# Editing an antibody against a helix-turn-helix protein

The binder covers a patch of helices and loops on a helix-turn-helix domain-containing protein from Eubacteriales, including the tail of the sequence shown. The binder is an antibody Fv with a heavy chain (HC) and a light chain (LC).

Target: MNKYTPPDFETIQKANAGDFAAMQKLLAHYNAYIMFFATHNGVVNYVYAEEIKARLMKAVLKFDIDR

Starting design: VH: QVQLVQSGAEVKKPGASVKVSCRASGYNSDSQKISWVRQAPGQGLEWMGWIAMFNGITDYSQKLQGRVTMTTDTSTNTVYMELRTLQSDDTAVYYCARYEYFDKKNPESFGKIVWGQGTTVTVSS VL: DVVMTQSPLSLPVTLGQPASISCRSSQSLVYSDGSTSLNWFQQGPGQSPRRLIYKVSKRISGVPDRFSGSGSGTDFTLKISRVEAEDVGVYYCMQSMNGRSTFGGGTKVEIK

Predicted starting complex, target first:
């Protein structure tokens, strides 16, 4: 998934419903964003990267898709 | 579509715990967020929380936080709901539920819910 | 948790007449983008609940158009334009803000 193209709404809906493949697509789409926030002084902190991923996944699962 | 099959009825004494299982089978059975809802006899619906099958992420109702634990077994596509420190007002039918599988080829399925058959838990002394 | 309050608790209705059910939330259900997520469920005697309405007013596929939802902020209404025998059951509103759902106490619709 290209990071400059927003994820399609079906992928968001499926990830919200717990679809693993759709969630993986969302994580891949935001990978550059995740790595940007996990990098400090040019060094990637992979523990922080995994924490950011976990928080993103929970946020997607908590999102009120029916609004 | 996915089917949800729950474990059988249970009778418990106050102070005990109960662990109800919900096994998913059918299409898309390994990728789902499972919600738990209970209904006391003659009473309304009460949402308990949800768990994502693929990674075990949960969120619980504030009322039950601290007494409820949900877990997954991805090898069997099963989720478990454990309720501890049971009291008589925990007597209810416990349901698991999830969204129907949906996509652009099946837009009529959007927003529809598949329910397990329910598990009766009776708490009496 | 957000408290959802329904009225009336019991609603006897003459067949073919309209019914109206109110639901009130303890806090606003409106997101910053103006969207609102409020659901209505129906549970017939001896049946599992089924979803009727989402996004305040959108019918789930297969739900008859005699069911309509409306409201905003904290006050919401489900209307049945002409009650039919199969509409007997308990109706629940439900909110899901921030991924934590709460149901209203239910409104029992019955034919008088």
């Amino acid at each position: 998934m290209n990071k400059y193209t927003p994820p399609d709404f079906e992928t968001i809906q499926k990830a919200n419903a717990g679809d693993f493949a759709a969630m993986q697509k969302l994580l891949a789409h935001y990978n550059a964003y995740i790595m940007f926030f996990a990098t400090h002084n040019g060094v990637v902190n992979y523990v922080y990267a995994e924490e950011i991923k976990a928080r993103l996944m929970k946020a997607v699962l908590k999102f009120d898709i029916d609004r | 579509q996915v089917q949800l099959v729950q474990s059988g009825a249970e009778v418990k004494k106050p102070g005990a715990s109960v662990k109800v299982s919900c096994r998913a089978s059918g299409y898309n059975s390994d990728s789902q967020k499972i919600s738990w809802v209970r209904q006391a006899p003659g009473q309304g619906l009460e949402w308990m929380g949800w768990i994502a099958m693929f990674n075990g992420i949960t969120d619980y109702s504030q009322k039950l936080q601290g007494r409820v634990t949900m877990t997954t077994d991805t090898s069997t596509n099963t989720v478990y709901m454990e309720l501890r420190t049971l009291q008589s007002d925990d007597t209810a039918v416990y349901y698991c539920a999830r969204y129907e599988y949906f996509d652009k080829k099946n837009p009529e399925s959007f927003g529809k819910i598949v329910w397990g058959q329910g598990t009766t838990v009776t708490v009496s002394s | 948790d957000v408290v959802m309050t329904q009225s009336p608790l019991s609603l006897p209705v003459t067949l073919g007449q309209p019914a109206s059910i109110s639901c009130r939330s303890s806090q606003s259900l409106v997101y910053s983008d103006g969207s609102t997520s409020l659901n209505w469920f129906q549970q017939g005697p001896g049946q599992s609940p089924r979803r009727l309405i989402y996004k305040v007013s959108k019918r789930i596929s297969g739900v008859p158009d005699r069911f309509s939802g409306s409201g905003s902020g904290t006050d919401f209404t489900l209307k049945i334009s002409r009650v039919e025998a199969e509409d007997v059951g308990v109706y629940y509103c439900m909110q899901s803000m921030n991924g934590r759902s709460t149901f209203g106490g239910g409104t029992k619709v019955e034919i008088k």

Numbering runs sequentially along each chain, following no antibody scheme. Binder residues carry HC or LC, and unlabelled residues are the target's. All structures and binding effects here come from computation, not experiment.

At the start, HC CDR-H2 lies against F20, M23, K58 and L61, CDR-H3 reaches the helix bearing Q13 and K14, and the LC meets the tail around D64, D66 and R67. Each mutant is made from the baseline, the best design so far, and compared with it.

## HC Y99R

What happens when a CDR-H3 tyrosine becomes arginine?

Result: The mutant is more likely to bind, by the model, and becomes the baseline. The tyrosine touched A17 and hydrogen-bonded to D66. The arginine rests against I65 and forms a salt bridge with D66, and this charge pairing plausibly explains the gain. Nearby, HC Y101 loses its hydrogen bond to K14, while the HC F102 backbone gains one to Q13.

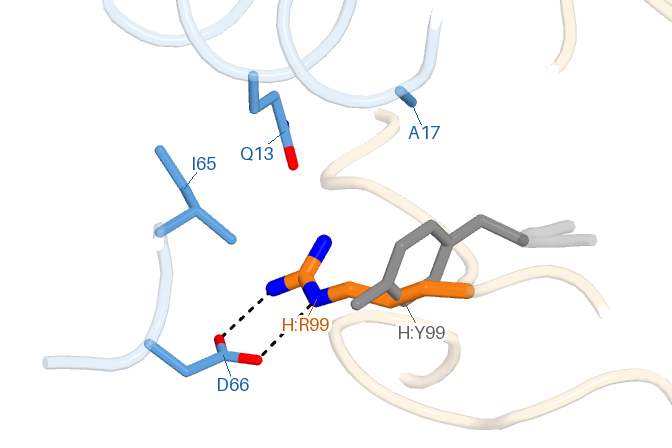
HC Y99R with Q13, A17, I65 and D66, showing the old side chain in gray, the new in orange and target residues in blue. Each close-up shows one of several predicted models, with close polar atoms joined by dashes; a bond that most other predictions lack is treated as absent in the text.

## LC Y31I

Can isoleucine stand in for this CDR-L1 tyrosine?

Result: The mutant scores below the baseline. The tyrosine hydrogen-bonded to D64 and lay against D64 and R67. Isoleucine touches F63 and D64 but has no hydroxyl to offer, and LC S35 and LC S37 also lose touch with R67.

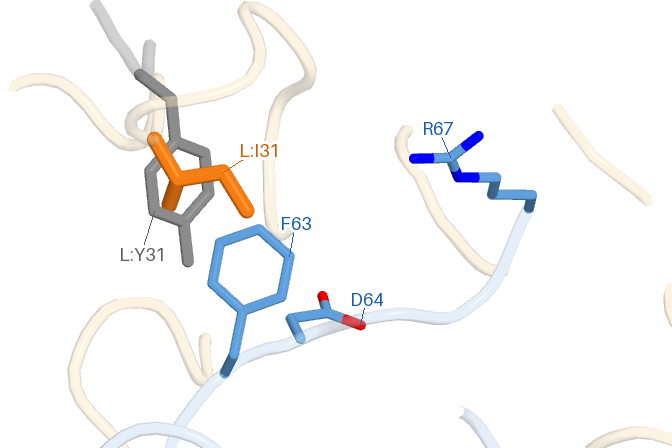
LC Y31I with target F63, D64 and R67.

## HC D59L and LC S37W

How do leucine in CDR-H2 and tryptophan in CDR-L1 fare together?

Result: By the model, this mutant is less likely to bind. HC L59 settles against K62, which the aspartate only grazed. LC W37 touches F63 and I65, giving up the serine's hydrogen bond to D64 and contact with R67. HC R99 also loses its salt bridge to D66. Those polar losses may outweigh the new packing, though neither edit can be blamed alone.

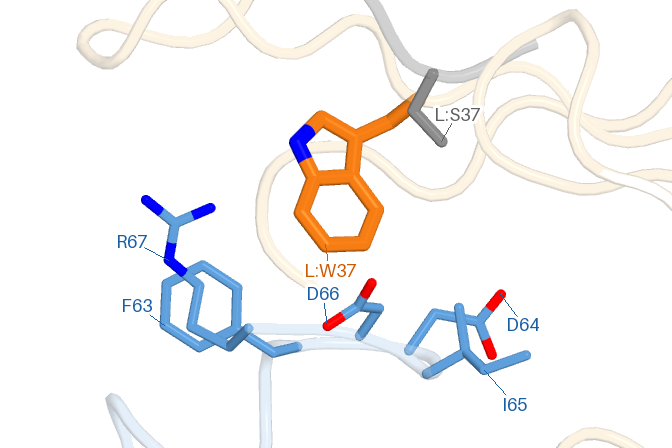
LC S37W with target F63, D64, I65, D66 and R67.

## LC D33P

What does a proline do in CDR-L1?

Result: It scores below the baseline. The aspartate only brushed R67, and proline makes no lasting contact. Although new hydrogen bonds appear in the HC, the HC R99 salt bridge to D66 and the LC Y31 hydrogen bond to D64 disappear. Proline restricts the backbone, so it may reshape the loop and disturb the fit around the tail.

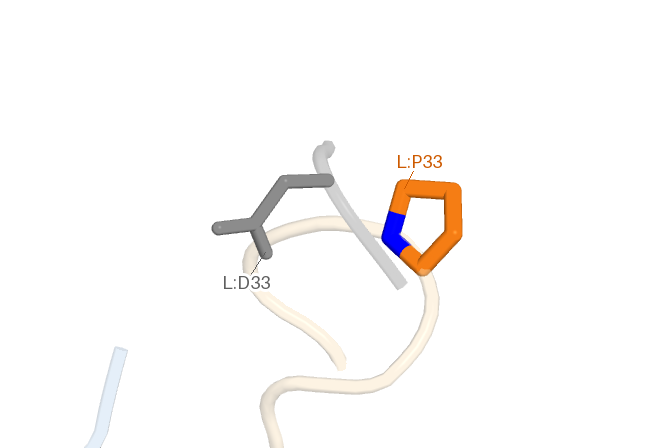
LC D33P, with the old binder laid onto the new pose and no target residue close enough to draw.

## LC Y31K

How does lysine compare with the CDR-L1 tyrosine?

Result: The model makes binding far less likely. Lysine hydrogen-bonds to the D64 backbone but loses the ring's packing with D64 and R67, and LC S35 and LC S37 again part from R67. A flexible chain seems a poor substitute for a flat ring here.

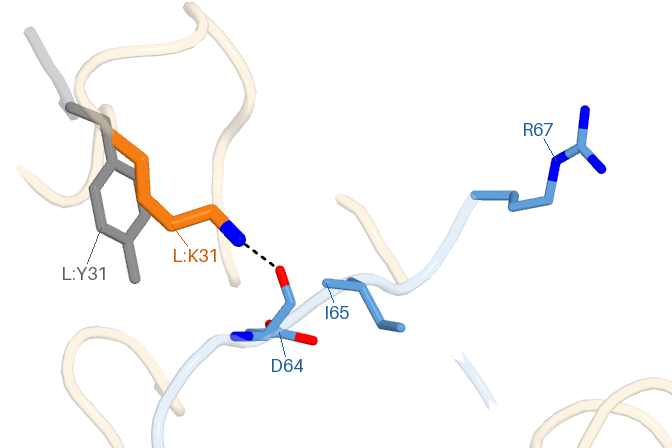
LC Y31K with target D64, I65 and R67.

## LC S35E

What if a CDR-L1 serine becomes glutamate?

Result: This mutant scores far below the baseline. Glutamate touches R67 as serine did, and LC D33 gains a salt bridge to R67, while LC S37 loses R67 and HC R99 loses I65. These contacts do not explain so large a drop. Repulsion from the acidic D64 and D66 is one possibility.

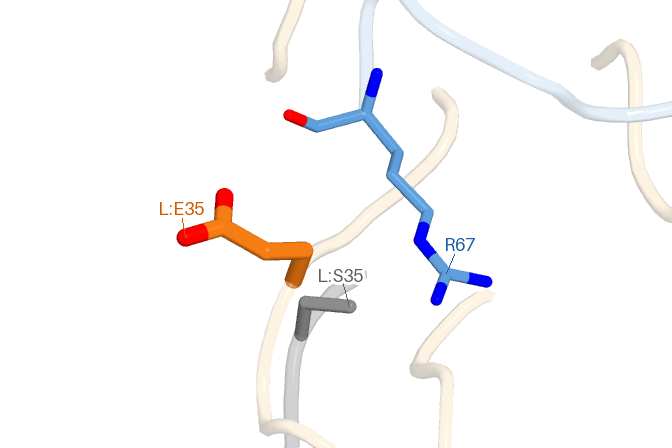
LC S35E with target R67.

## LC Y31F

What happens when the CDR-L1 tyrosine loses only its hydroxyl?

Result: Binding is less likely, by the model. Phenylalanine still lies against R67 but neither hydrogen-bonds to D64 nor rests on it. With no other contacts changing, this suggests that the hydroxyl itself matters.

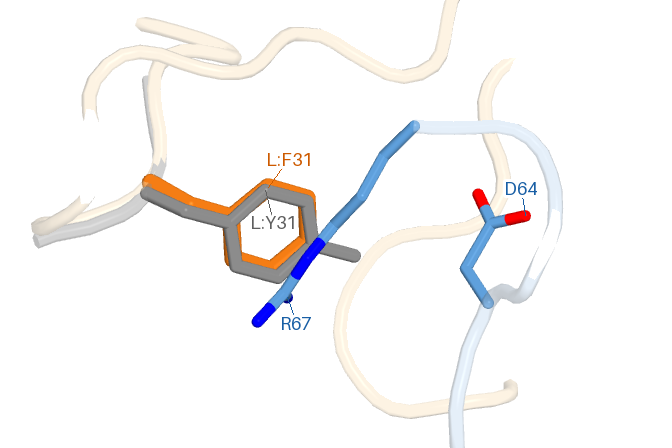
LC Y31F with target D64 and R67.

## LC Y31L

And with leucine at that position?

Result: The mutant scores far below the baseline. Leucine only skims D64, keeping neither the tyrosine's hydrogen bond nor its contact with R67. Losing both ring and hydroxyl probably hurts, though the contacts do not settle why leucine fares worse than isoleucine.

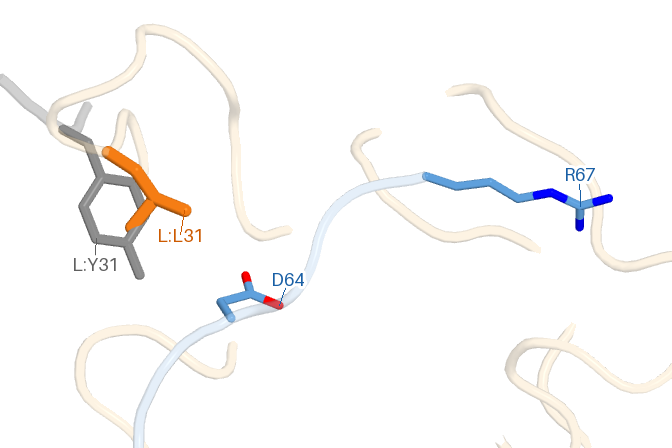
LC Y31L with target D64 and R67.

## HC D59H

What follows when the CDR-H2 aspartate becomes histidine?

Result: By the model, the mutant is far less likely to bind. The aspartate made only slight contact with K62, and the mutant cannot be placed reliably on the target, so there are no new contacts to interpret. Removing a negative charge near K58 and K62 might contribute.

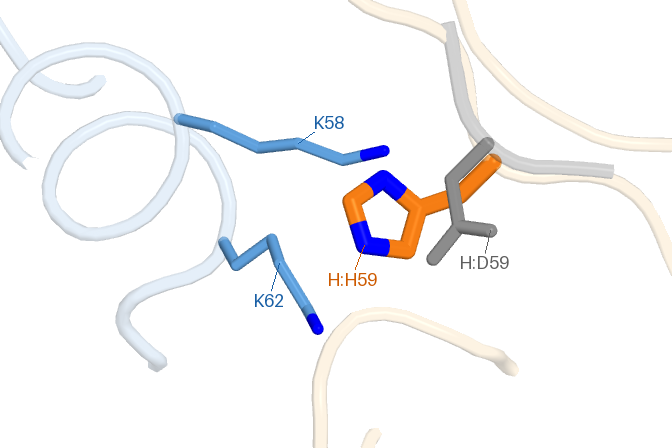
HC D59H, laid onto the earlier design's pose, with target K58 and K62.

## LC Y31K and LC S96G

How does the CDR-L1 lysine fare alongside a glycine in CDR-L3?

Result: The pair scores far below the baseline. LC K31 now forms a salt bridge with D64 and hydrogen-bonds to its backbone, while LC G96, like the serine, hardly reaches D64. Yet LC positions 31, 35 and 37 all lose R67, as with the lysine alone. A salt bridge apparently cannot replace what the tyrosine provides.

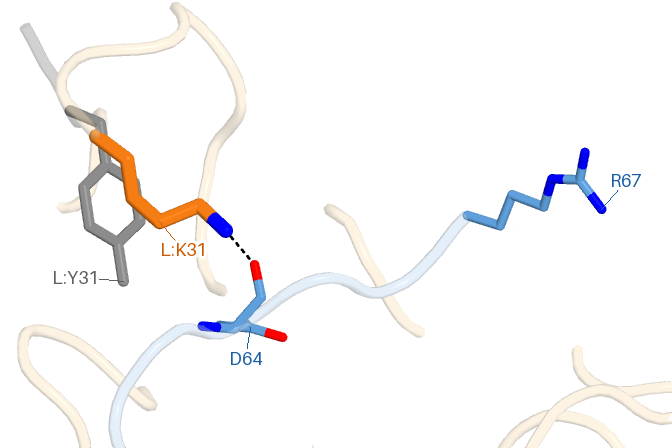
LC Y31K with target D64 and R67.

## HC R99P and HC D103Q

What comes of putting proline and glutamine into CDR-H3?

Result: The mutant is less likely to bind, by the model. Proline gives up the arginine's contact with I65 and salt bridge to D66, and merely grazes A17. HC position 103 trades a faint contact with Q13 for one with E10. The lost salt bridge is the likelier cause, although the edits are not separated.

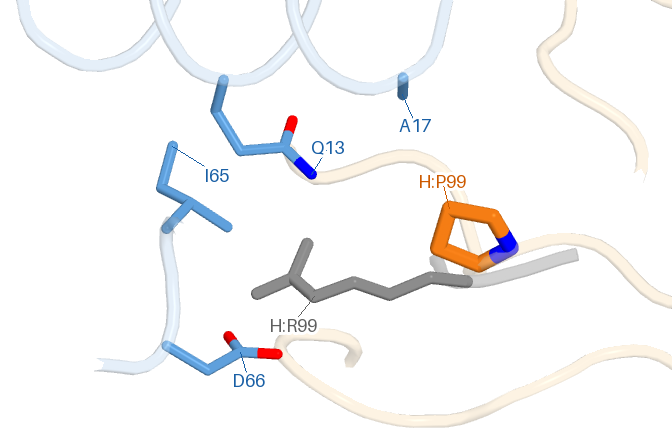
HC R99P with target Q13, A17, I65 and D66.

## LC S35Y

How does another tyrosine in CDR-L1 fare?

Result: It scores below the baseline. Where serine touched only R67, tyrosine lies against D64, D66 and R67 and hydrogen-bonds to D64. However, LC Y31 loses its own bond to D64, and LC S37 and LC K55 lose R67. The new ring seems to gain its contacts at its neighbours' expense.

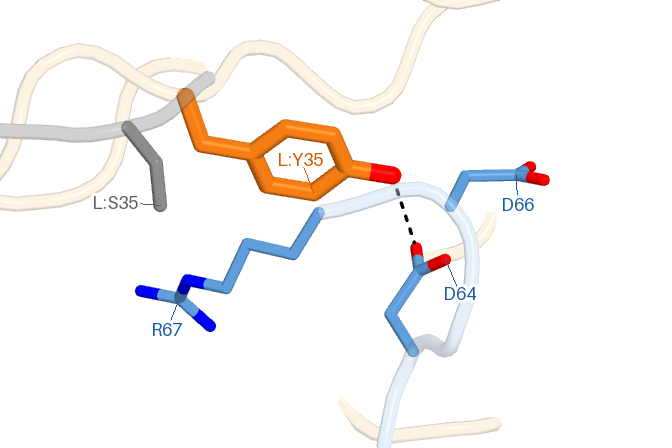
LC S35Y with target D64, D66 and R67.

## HC G111H

What happens when a CDR-H3 glycine becomes histidine?

Result: The mutant scores above the baseline and replaces it. Glycine had no steady contact, whereas histidine rests against D66 and hydrogen-bonds to it. Giving this aspartate another polar partner probably helps. HC F102 also gains contact with E10 and K14, while HC Y101 loses Q13 and K14 and HC R99 loses I65.

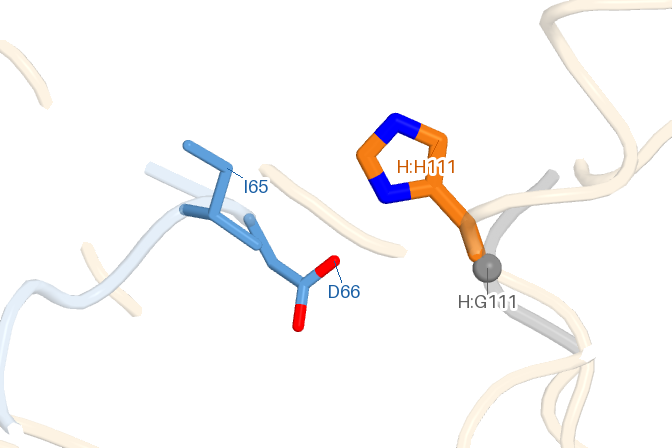
HC G111H with target I65 and D66.

## HC F110L and LC S35L

What do leucines in CDR-H3 and CDR-L1 change?

Result: The mutant scores about level with the baseline, which stays in place. HC L110 keeps the phenylalanine's contacts with Q13 and I65 but loses A17, and LC L35 touches R67 as serine did. Both positions may tolerate leucine, or the effects may cancel.

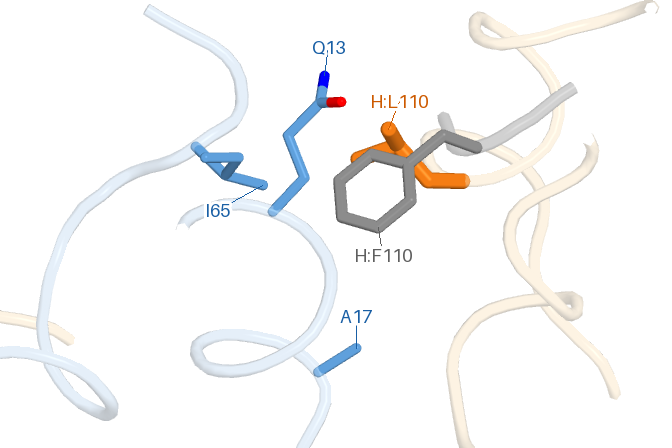
HC F110L with target Q13, A17 and I65.

## LC Y54W and LC S96R

How does a framework tryptophan fare with a CDR-L3 arginine?

Result: By the model, this mutant is more likely to bind, and both edits enter the baseline. LC W54 lies against D66, as the tyrosine did. LC R96 forms salt bridges with D64 and D66, where serine only brushed D64. HC D59 gains a salt bridge to K62, while LC G99 loses its backbone hydrogen bond to K62. The arginine's charge pairing is an appealing explanation, but neither edit is tested alone.

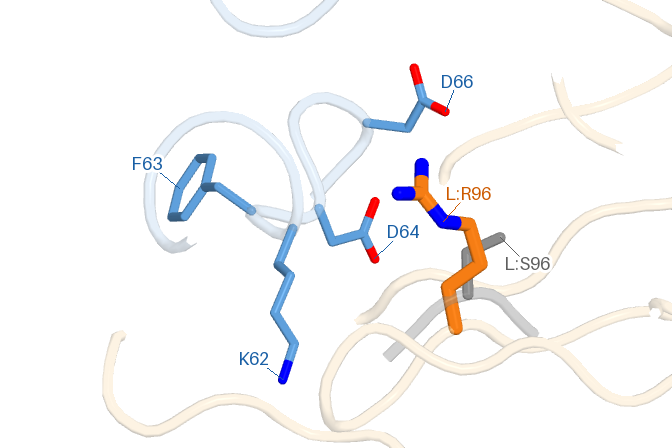
LC S96R with target K62, F63, D64 and D66.

## HC F54W

What happens when a CDR-H2 phenylalanine grows to tryptophan?

Result: The mutant scores below the baseline. The larger ring keeps F20 and M23 and trades G18 for M57, while LC R96 loses its salt bridge to D64. The extra bulk may shift the binder slightly, but the contacts do not establish that.

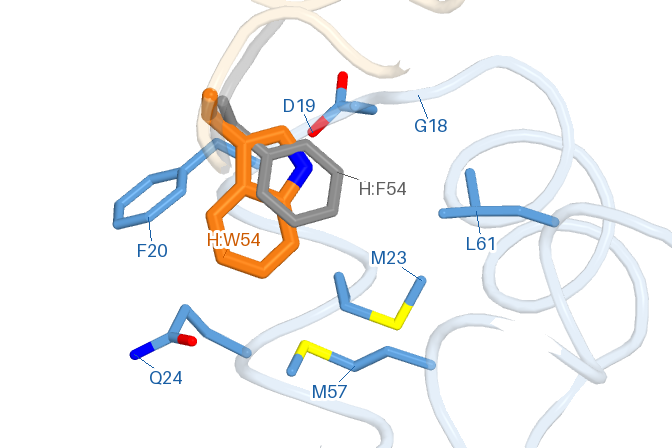
HC F54W with target G18, D19, F20, M23, Q24, M57 and L61.

## The best design

The best design carries HC Y99R, HC G111H, LC Y54W and LC S96R. It scores far above the start, and its predicted interface is confident.

Final design: VH: QVQLVQSGAEVKKPGASVKVSCRASGYNSDSQKISWVRQAPGQGLEWMGWIAMFNGITDYSQKLQGRVTMTTDTSTNTVYMELRTLQSDDTAVYYCARREYFDKKNPESFHKIVWGQGTTVTVSS VL: DVVMTQSPLSLPVTLGQPASISCRSSQSLVYSDGSTSLNWFQQGPGQSPRRLIWKVSKRISGVPDRFSGSGSGTDFTLKISRVEAEDVGVYYCMQRMNGRSTFGGGTKVEIK

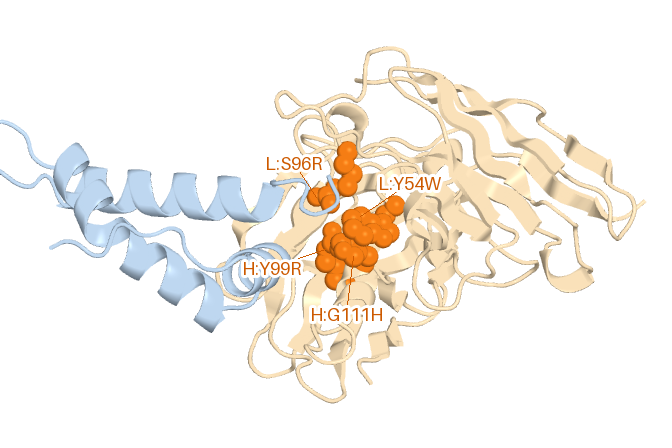
The whole final complex, with the target pale blue, the binder pale orange and side chains that differ from the start as orange spheres.

## What this target wants

The predictions favor positive charges and hydrogen-bond donors around the acidic tail. HC R99, HC H111, LC R51 and LC R96 engage D66, and LC R96 also pairs with D64. Placement matters, because LC position 31 favors tyrosine over every replacement tried, including lysine. Its hydroxyl bonds to D64 and its ring meets R67, as does the small LC S37, which also bonds to D64.

On the helices, the modelled interface rests on nonpolar side chains: HC W50, HC A52 and HC I57 around L61, HC F54 against F20 and M23, and HC F102 and HC F110 along Q13. HC K33 bonds to the target backbone, HC D59 pairs with K62, and HC K104 pairs with E10. Of these, only HC positions 54, 59 and 110 are tested by edits.

The predictions disfavor glutamate or tyrosine at LC position 35, proline at LC position 33, histidine at HC position 59 and tryptophan at HC position 54. More broadly, they count against new contacts that cost existing bonds to D64 and D66.